# Reading an antibody interface on a helical DUF2524 protein

The surface covered by this antibody was a stretch of helices on a DUF2524 domain-containing protein from Bacillaceae. It was rich in glutamine and acidic side chains, with a few hydrophobic residues among them. Every structure and outcome described here was predicted computationally, and none was tested in an experiment.

Target sequence: MATRQSVENCLQQCEEVLRIASDEYTQGAKQEHYNDESYIEAQGLLQTAANEIETLVASGNLQQREQLKLMRNQIQQMQHNMIVLNR

Starting antibody Fv: VH: QVQLVQSGAEVKKPGASVKVSCKASGYTFIGNDFHWVRQAPGQGLEWIGKINYNNGKTHFNQKFEDRATLTVDRSTSTVYMELSSLRSEDTAVYYCAKTGVLTMKYWGQGTTVTVSS VL: DIQMTQSPSSLSASVGDRVTITCRTSGNIGRKLAWYQQKPGKAPKLLIYNRRFLADAVPSRFSGSGSGTDYTLTISSLQPEDFATYYCQHYSSRTNTFGGGTKVEIK

Predicted starting complex, target first:
Amino acid sequence: MATRQSVENCLQQCEEVLRIASDEYTQGAKQEHYNDESYIEAQGLLQTAANEIETLVASGNLQQREQLKLMRNQIQQMQHNMIVLNR
Amino acid sequence: QVQLVQSGAEVKKPGASVKVSCKASGYTFIGNDFHWVRQAPGQGLEWIGKINYNNGKTHFNQKFEDRATLTVDRSTSTVYMELSSLRSEDTAVYYCAKTGVLTMKYWGQGTTVTVSS
Amino acid sequence: DIQMTQSPSSLSASVGDRVTITCRTSGNIGRKLAWYQQKPGKAPKLLIYNRRFLADAVPSRFSGSGSGTDYTLTISSLQPEDFATYYCQHYSSRTNTFGGGTKVEIK
């Protein structure tokens, strides 16, 4: 069920997840001081966010679906980046 | 909005147990952990432990591991903390808190527990 | 187990002052550090997590920095509502530890 509040909460939490993942990605690119636990944790958060977006996108109005799809693209791009970073 | 409402104040004698409840409402999809933190009068914050709301897995501050029990009742959306073998130094305000994304973001109003002879 | 040493334990300051509070850890915590504000009779309020990310509705005069074992909270221009006690906190999947607190008092 895609209430207005649930979509807003999802987008807000997804933005936090992206900030966290971006920080881990940046630290992983340096490689010498990397904490594997934090990197894996961030990948898990991205997957949880992706799953919630898929749940909500089907029942949102046009504007909500557009916002969710844009967030999905950002989540998927970060997931891709973190996979190819050779970790 | 996420809201945590705790049970009322308790007065206990040494050697007794206390059980504090924390009822959660509001939507999030991340942050499944509920924490308990206490604060004795004039003192700082002390982490007691946490429980995962979905699977019941717990982690404790070693200081409390032998006396603290955390449980979840999913049918009532309520998390409980029980502290046994109470002493006067257990007199404190006990907070429940829910994880946002990484750490404690949402806090209950606190429950005063007084242990006196 | 990570030990947190917060300093100073208290300070007096005037409105408009720049305030810096430090938190030292017994080991590298990998940026997993938060700051909380607490006013008398109230629950703590999350200010900062991941050493530098502002929580919702936190004014931009608050900032956090640091890495490894040394972390700071800075209030660039102290306001009347900022007189409170501040706590650093290490968080992890298994354990959490608070610093001893820093009470910021009006001069």

Residues are numbered sequentially along each chain, without an antibody numbering scheme. At the start, heavy-chain CDR-H1 lay across the target's N9, Q13 and E52, and CDR-H3 rested against E16, I20 and L45. Basic light-chain residues faced the target's D23, E24 and E41. Each step was built on, and compared with, the parent sequence, meaning the best design up to that point.

## The heavy-chain loops and the light-chain framework

Think of the first swap, heavy-chain T28->H, as neutral for predicted binding. Histidine leaned against the target's Q13 much as threonine had, so the larger ring apparently offered nothing new. The parent sequence stayed.

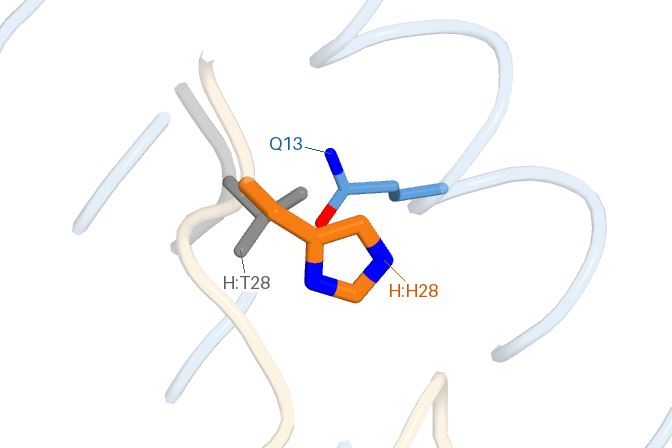
Heavy-chain T28->H beside the target's Q13, with the old side chain gray, the new one orange and target residues blue. These views use one predicted model apiece and draw its polar contacts as dashes; the description keeps to bonds found in a majority of the models.

Light-chain Y49->K/R52->Y had essentially no effect on modelled binding and was set aside. Lysine replaced the tyrosine's hydrogen bond to the target's E16 with a salt bridge, but it also approached the like-charged R19. Tyrosine at 52 gave up a salt bridge to the target's D23. The gains and losses may have cancelled.

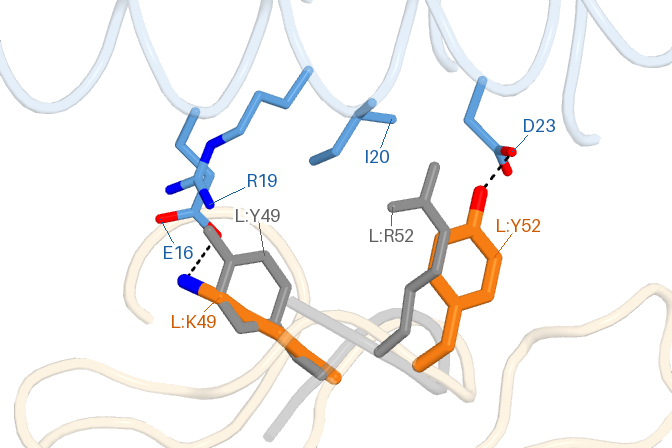
Light-chain Y49->K/R52->Y with the target's E16, R19, I20 and D23.

After heavy-chain F29->T/V101->H, the binder showed a large loss in predicted affinity, and no reliable complex emerged. F29 had lain among the target's C10, Q13, T48, A49 and E52, and V101 against E16, I20 and L45. Disturbing both patches at once may have been too much, though neither swap could be blamed alone.

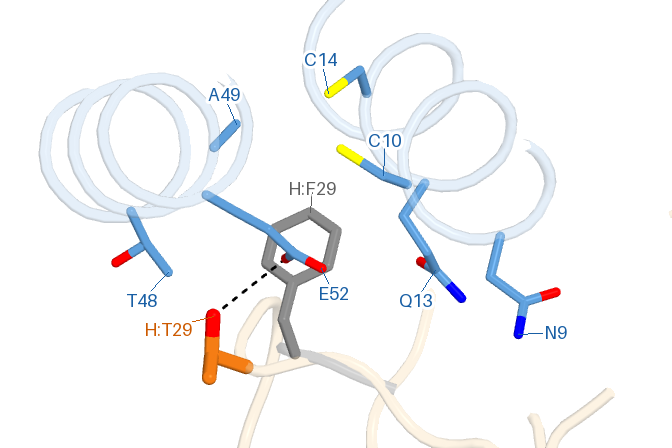
Heavy-chain F29->T amid the target's C10, Q13, T48, A49 and E52.

Computed affinity following heavy-chain N32->D/T103->V turned out far lower, again without a trustworthy pose. Neither original residue had touched the target steadily, so the contacts did not explain this result.

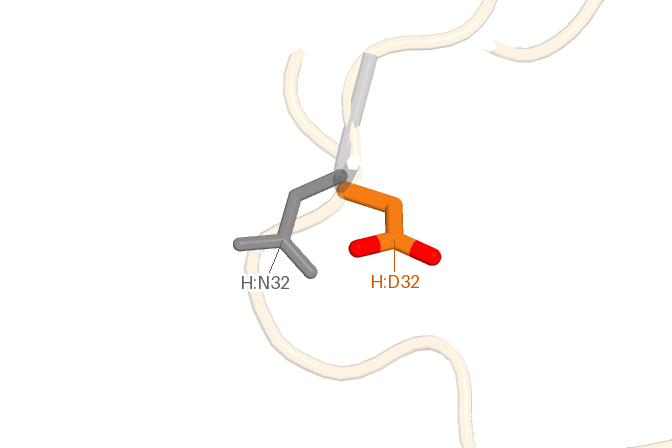
Heavy-chain N32->D laid onto the earlier pose, with no target residue close enough to draw.

Think of heavy-chain F29->L/light-chain Y49->F as a predicted downgrade. Of the target residues that F29 had reached, leucine kept only E52. Phenylalanine at 49 still lay against the target's E16 and I20 but lacked the hydroxyl needed to hydrogen-bond. The pose shifted, and CDR-H1 lost backbone hydrogen bonds to the target's N9 and Q13.

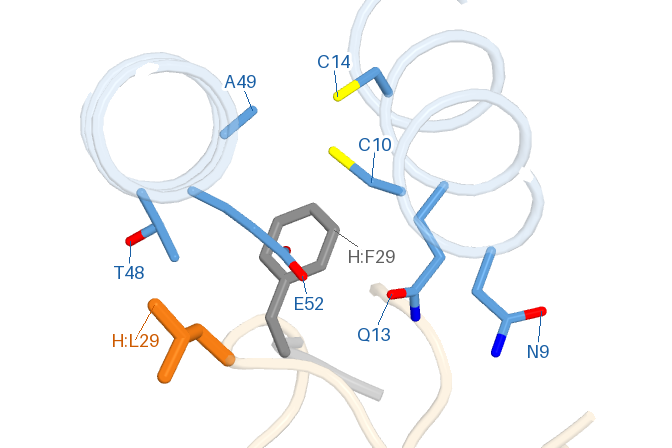
Heavy-chain F29->L with the target's C10, Q13, T48, A49 and E52.

Heavy-chain Y27->F/F29->N improved predicted binding and became the parent sequence. Position 27 let go of the target's S6, N9 and E52, while asparagine at 29 traded broad packing for a hydrogen bond to E52. Nearby, heavy-chain G26 and T28 gained hydrogen bonds to the target's N9 and Q13, respectively. The loop seemed to have settled into a more polar fit, for which the two swaps shared the credit.

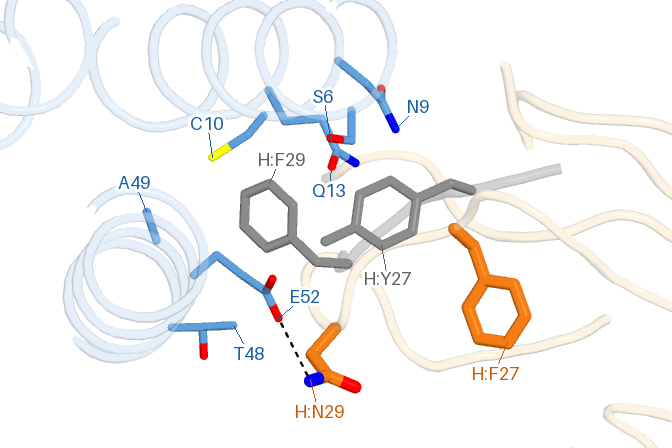
Heavy-chain Y27->F/F29->N with the target's S6, N9, Q13 and E52.

After heavy-chain V101->A/light-chain Y49->N, the binder lost modelled affinity relative to that new parent. Valine had nestled among the target's Q13, E16, V17, I20 and L45, whereas alanine reached only E16. Asparagine at 49 merely grazed that same glutamate. Both shorter side chains left the target's I20 less covered, a plausible cost because burying nonpolar surface generally stabilizes a complex.

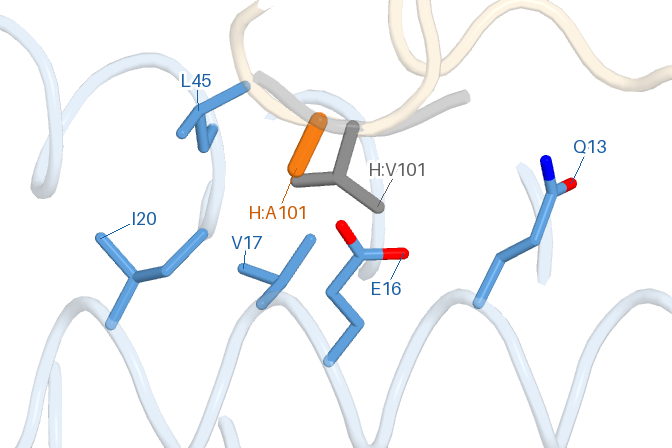
Heavy-chain V101->A facing the target's Q13, E16, V17, I20 and L45.

Predicted affinity following heavy-chain N29->S/light-chain Y49->G also came out lower, so the parent sequence remained. Serine still hydrogen-bonded to the target's E52, but glycine lost the tyrosine's hold on E16 and I20. That made position 49 the likelier cause, although the swaps were not tried separately.

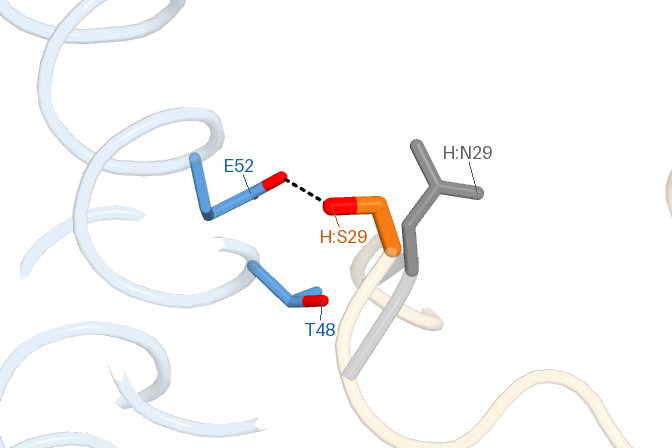
Heavy-chain N29->S near the target's T48 and E52.

## CDR-L1 and the acidic patch

Think of heavy-chain T28->R/light-chain R31->M as a large downgrade to predicted binding. The complex could no longer be placed with confidence. T28 had hydrogen-bonded to the target's Q13 while touching N9 and E52, and R31 had formed salt bridges with D23 and E24. A long arginine may have crowded the first site, and methionine had no polar group suited to the second.

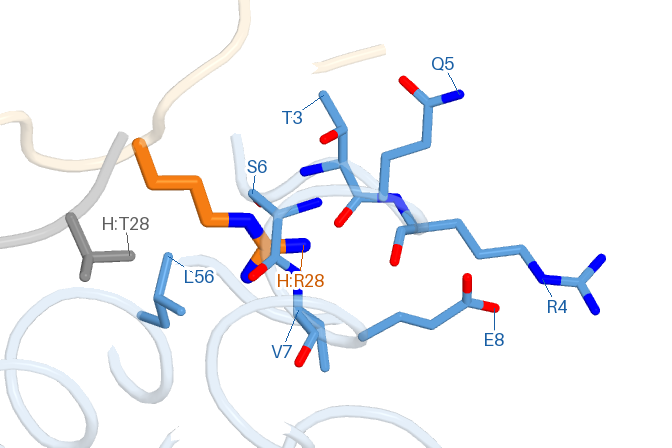
Heavy-chain T28->R laid onto the earlier pose, near the target's R4, Q5, S6 and V7.

Light-chain K32->R/R52->K strengthened computed binding, and both swaps were carried forward. Lysine at 32 had paired with the target's E41. Arginine kept that bridge, added one to E24 and hydrogen-bonded to the backbone of S38, as its broad guanidinium group can serve several partners at once. Lysine at 52 preserved the bridge to the target's D23. The contacts pointed toward position 32, without isolating it.

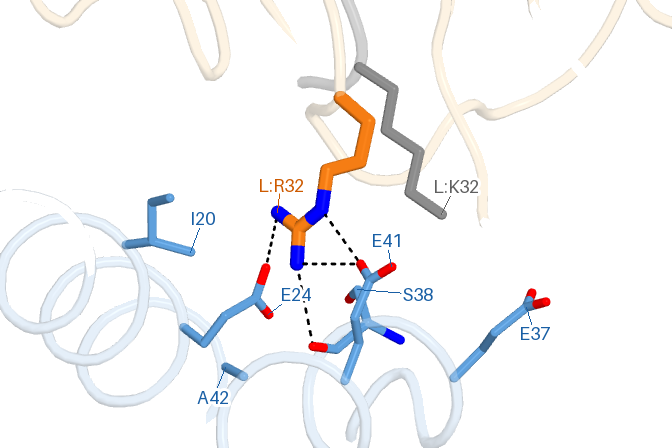
Light-chain K32->R among the target's E24, E37, S38 and E41.

## The heavy chain along the glutamine-rich stretch

After heavy-chain G26->K, predicted affinity was on a par with the parent sequence, which was retained. Glycine's backbone hydrogen bond to the target's N9 disappeared, and lysine found no steady partner. Meanwhile, heavy-chain N29 gained a backbone hydrogen bond to the target's E52, perhaps in compensation.

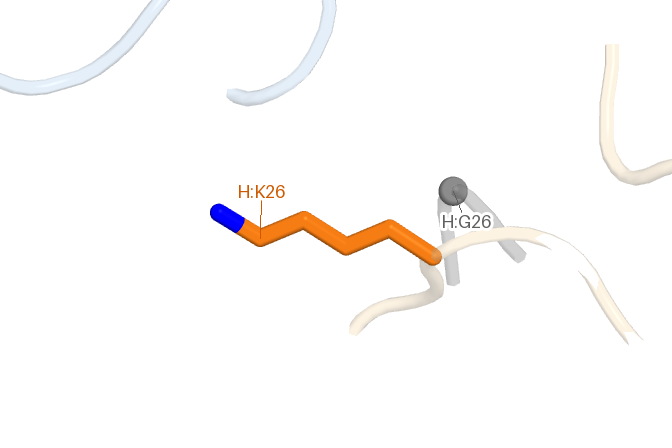
Heavy-chain G26->K, with no target residue close enough to draw.

Modelled affinity following heavy-chain G100->N turned out higher, and this design became the parent sequence. Glycine had offered only a backbone hydrogen bond to the target's Q13. Asparagine kept it, hydrogen-bonded to Q12 and E16, and lay against E16. Because this swap came alone, the gain was its own. An amide that both donates and accepts hydrogen bonds probably suited these neighbors, even though heavy-chain K105 lost its salt bridge to the target's E16.

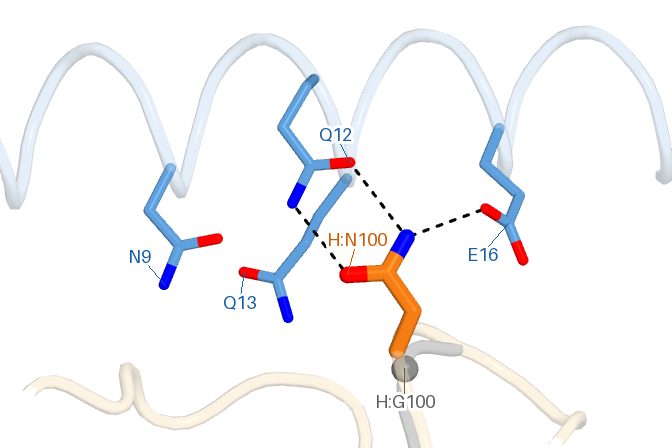
Heavy-chain G100->N with the target's N9, Q12, Q13 and E16.

## The light-chain loops

Think of light-chain R31->S as a neutral swap for expected binding, and one that was not kept. Arginine had bridged to the target's D23 and E24 and also reached Q27 and S38. Serine managed only a hydrogen bond to E24. A small polar residue seemed sufficient here, possibly because other basic residues still paired with those acids.

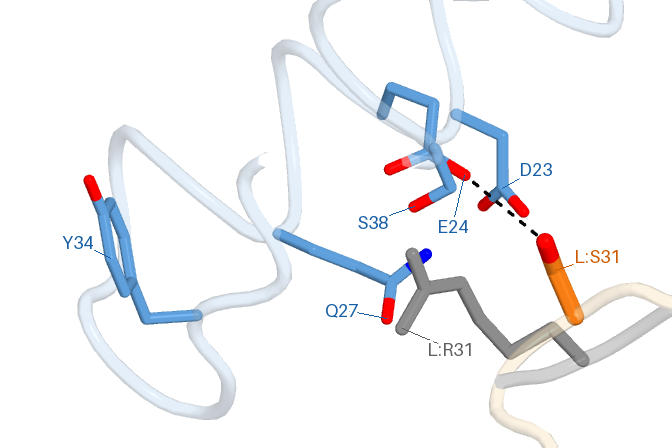
Light-chain R31->S near the target's D23, E24, Q27 and S38.

Light-chain F53->S sharply weakened predicted binding. The phenyl ring had rested against the target's R19 and D23, and serine made no lasting contact. The pose moved, bringing CDR-L3 against the target's E37 while heavy-chain I30 and N100 lost hydrogen bonds to Q13 and Q12, respectively. The ring therefore appeared to brace the orientation of the whole antibody.

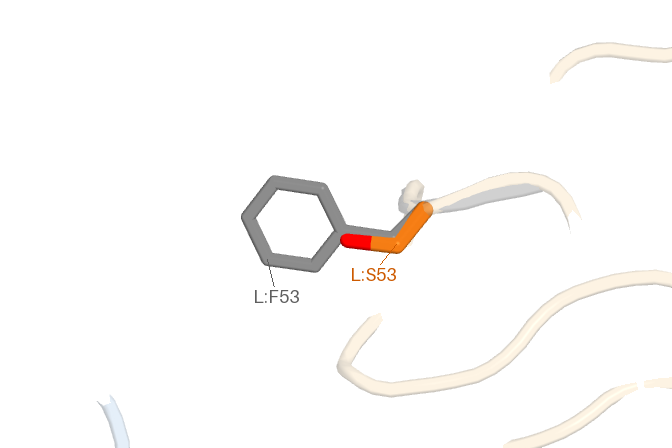
Light-chain F53->S with the old binder laid onto the new pose and no target residue close enough to draw.

After light-chain N50->H/S93->N, computed affinity roughly matched that of the parent sequence, which stayed. Histidine kept the hydrogen bond to the target's D23, added one to E24 and touched I20. Position 93 only brushed the target before and after. Heavy-chain V101 and L102, however, came away from the target's I20, so the new contacts may simply have replaced old ones.

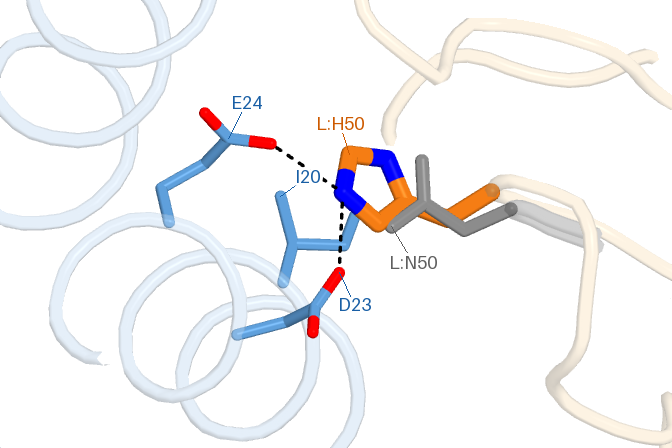
Light-chain N50->H with the target's I20, D23 and E24.

Predicted affinity following light-chain R31->L/R32->I fell steeply. Leucine still lay against the target's D23, E24 and Q27, and isoleucine against S38, but all the salt bridges and hydrogen bonds of the two arginines were gone. Serine had been tolerated at 31, so the likely trouble was losing R32 as well, or covering carboxylates with nonpolar groups.

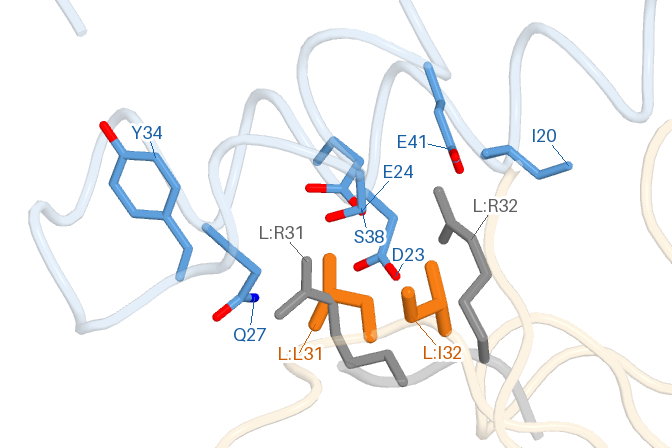
Light-chain R31->L/R32->I facing the target's D23, E24, Q27, S38 and E41.

## The flanks of CDR-H3 and CDR-H1

Think of heavy-chain K105->R as making little difference to modelled binding. By then the lysine only skimmed the target's Q12, and arginine found no stable partner. The position seemed peripheral, and the parent sequence was unchanged.

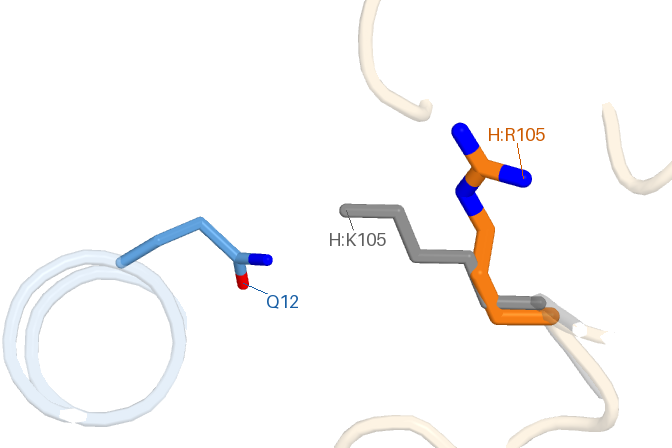
Heavy-chain K105->R near the target's Q12.

Heavy-chain I30->Y/light-chain R51->N weakened predicted binding and was dropped. Isoleucine had fitted against the target's Q13, A49 and E52, with a backbone hydrogen bond to Q13. Tyrosine touched only T48 and E52, and neighboring heavy-chain T28 and N29 lost hydrogen bonds, suggesting that the ring unsettled the loop. Asparagine at 51 also forfeited a salt bridge to the target's D23, so either swap could have contributed.

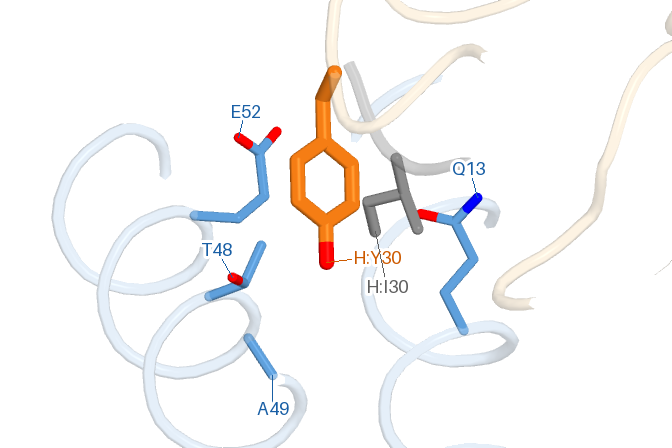
Heavy-chain I30->Y, with the old binder laid onto the new pose, near the target's Q13, T48, A49 and E52.

## The interface as a whole

The best design was the one reached at step 12. It carried heavy-chain Y27->F/F29->N/G100->N and light-chain K32->R/R52->K. It was predicted to bind far better than the starting antibody, with a confidently modelled interface.

Final antibody Fv: VH: QVQLVQSGAEVKKPGASVKVSCKASGFTNIGNDFHWVRQAPGQGLEWIGKINYNNGKTHFNQKFEDRATLTVDRSTSTVYMELSSLRSEDTAVYYCAKTNVLTMKYWGQGTTVTVSS VL: DIQMTQSPSSLSASVGDRVTITCRTSGNIGRRLAWYQQKPGKAPKLLIYNRKFLADAVPSRFSGSGSGTDYTLTISSLQPEDFATYYCQHYSSRTNTFGGGTKVEIK

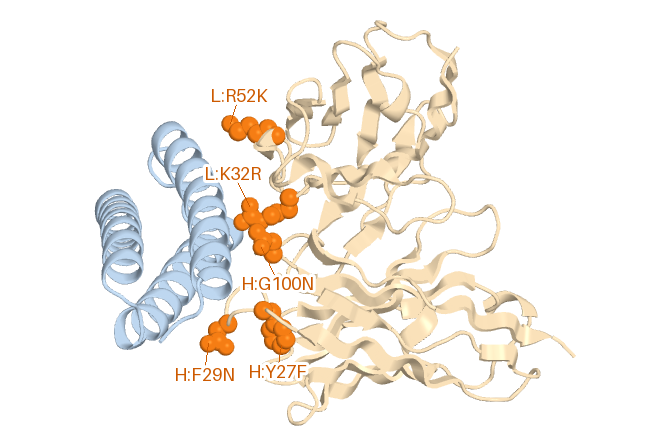
The final complex, with the target pale blue, the binder pale orange and the side chains that differ from the start shown as orange spheres.

Along the target's Q12, Q13, E16 and E52, the predictions favored compact hydrogen-bonding side chains: heavy-chain N100 most clearly, together with T28 and N29, the latter alongside F27. They favored aliphatic residues where packing was available, with heavy-chain I30 against the target's A49, and V101 and L102 over I20 and L45. Aromatic rings at light-chain 49 and 53 covered the stretch from the target's E16 to D23. Across the target's acidic D23, E24 and E41, the predictions favored positive charge from light-chain R32, R51 and K52, while position 31 accepted either arginine or serine.

The changes to avoid, on these predictions, were shrinking light-chain F53 and putting hydrophobic residues in place of the CDR-L1 arginines. Trimming heavy-chain V101 or light-chain Y49, and adding bulk at heavy-chain 30, also looked unfavorable, though that evidence came only from paired swaps. Even residues away from the target called for care, since changing heavy-chain N32 and T103 together was enough to undo the modelled complex.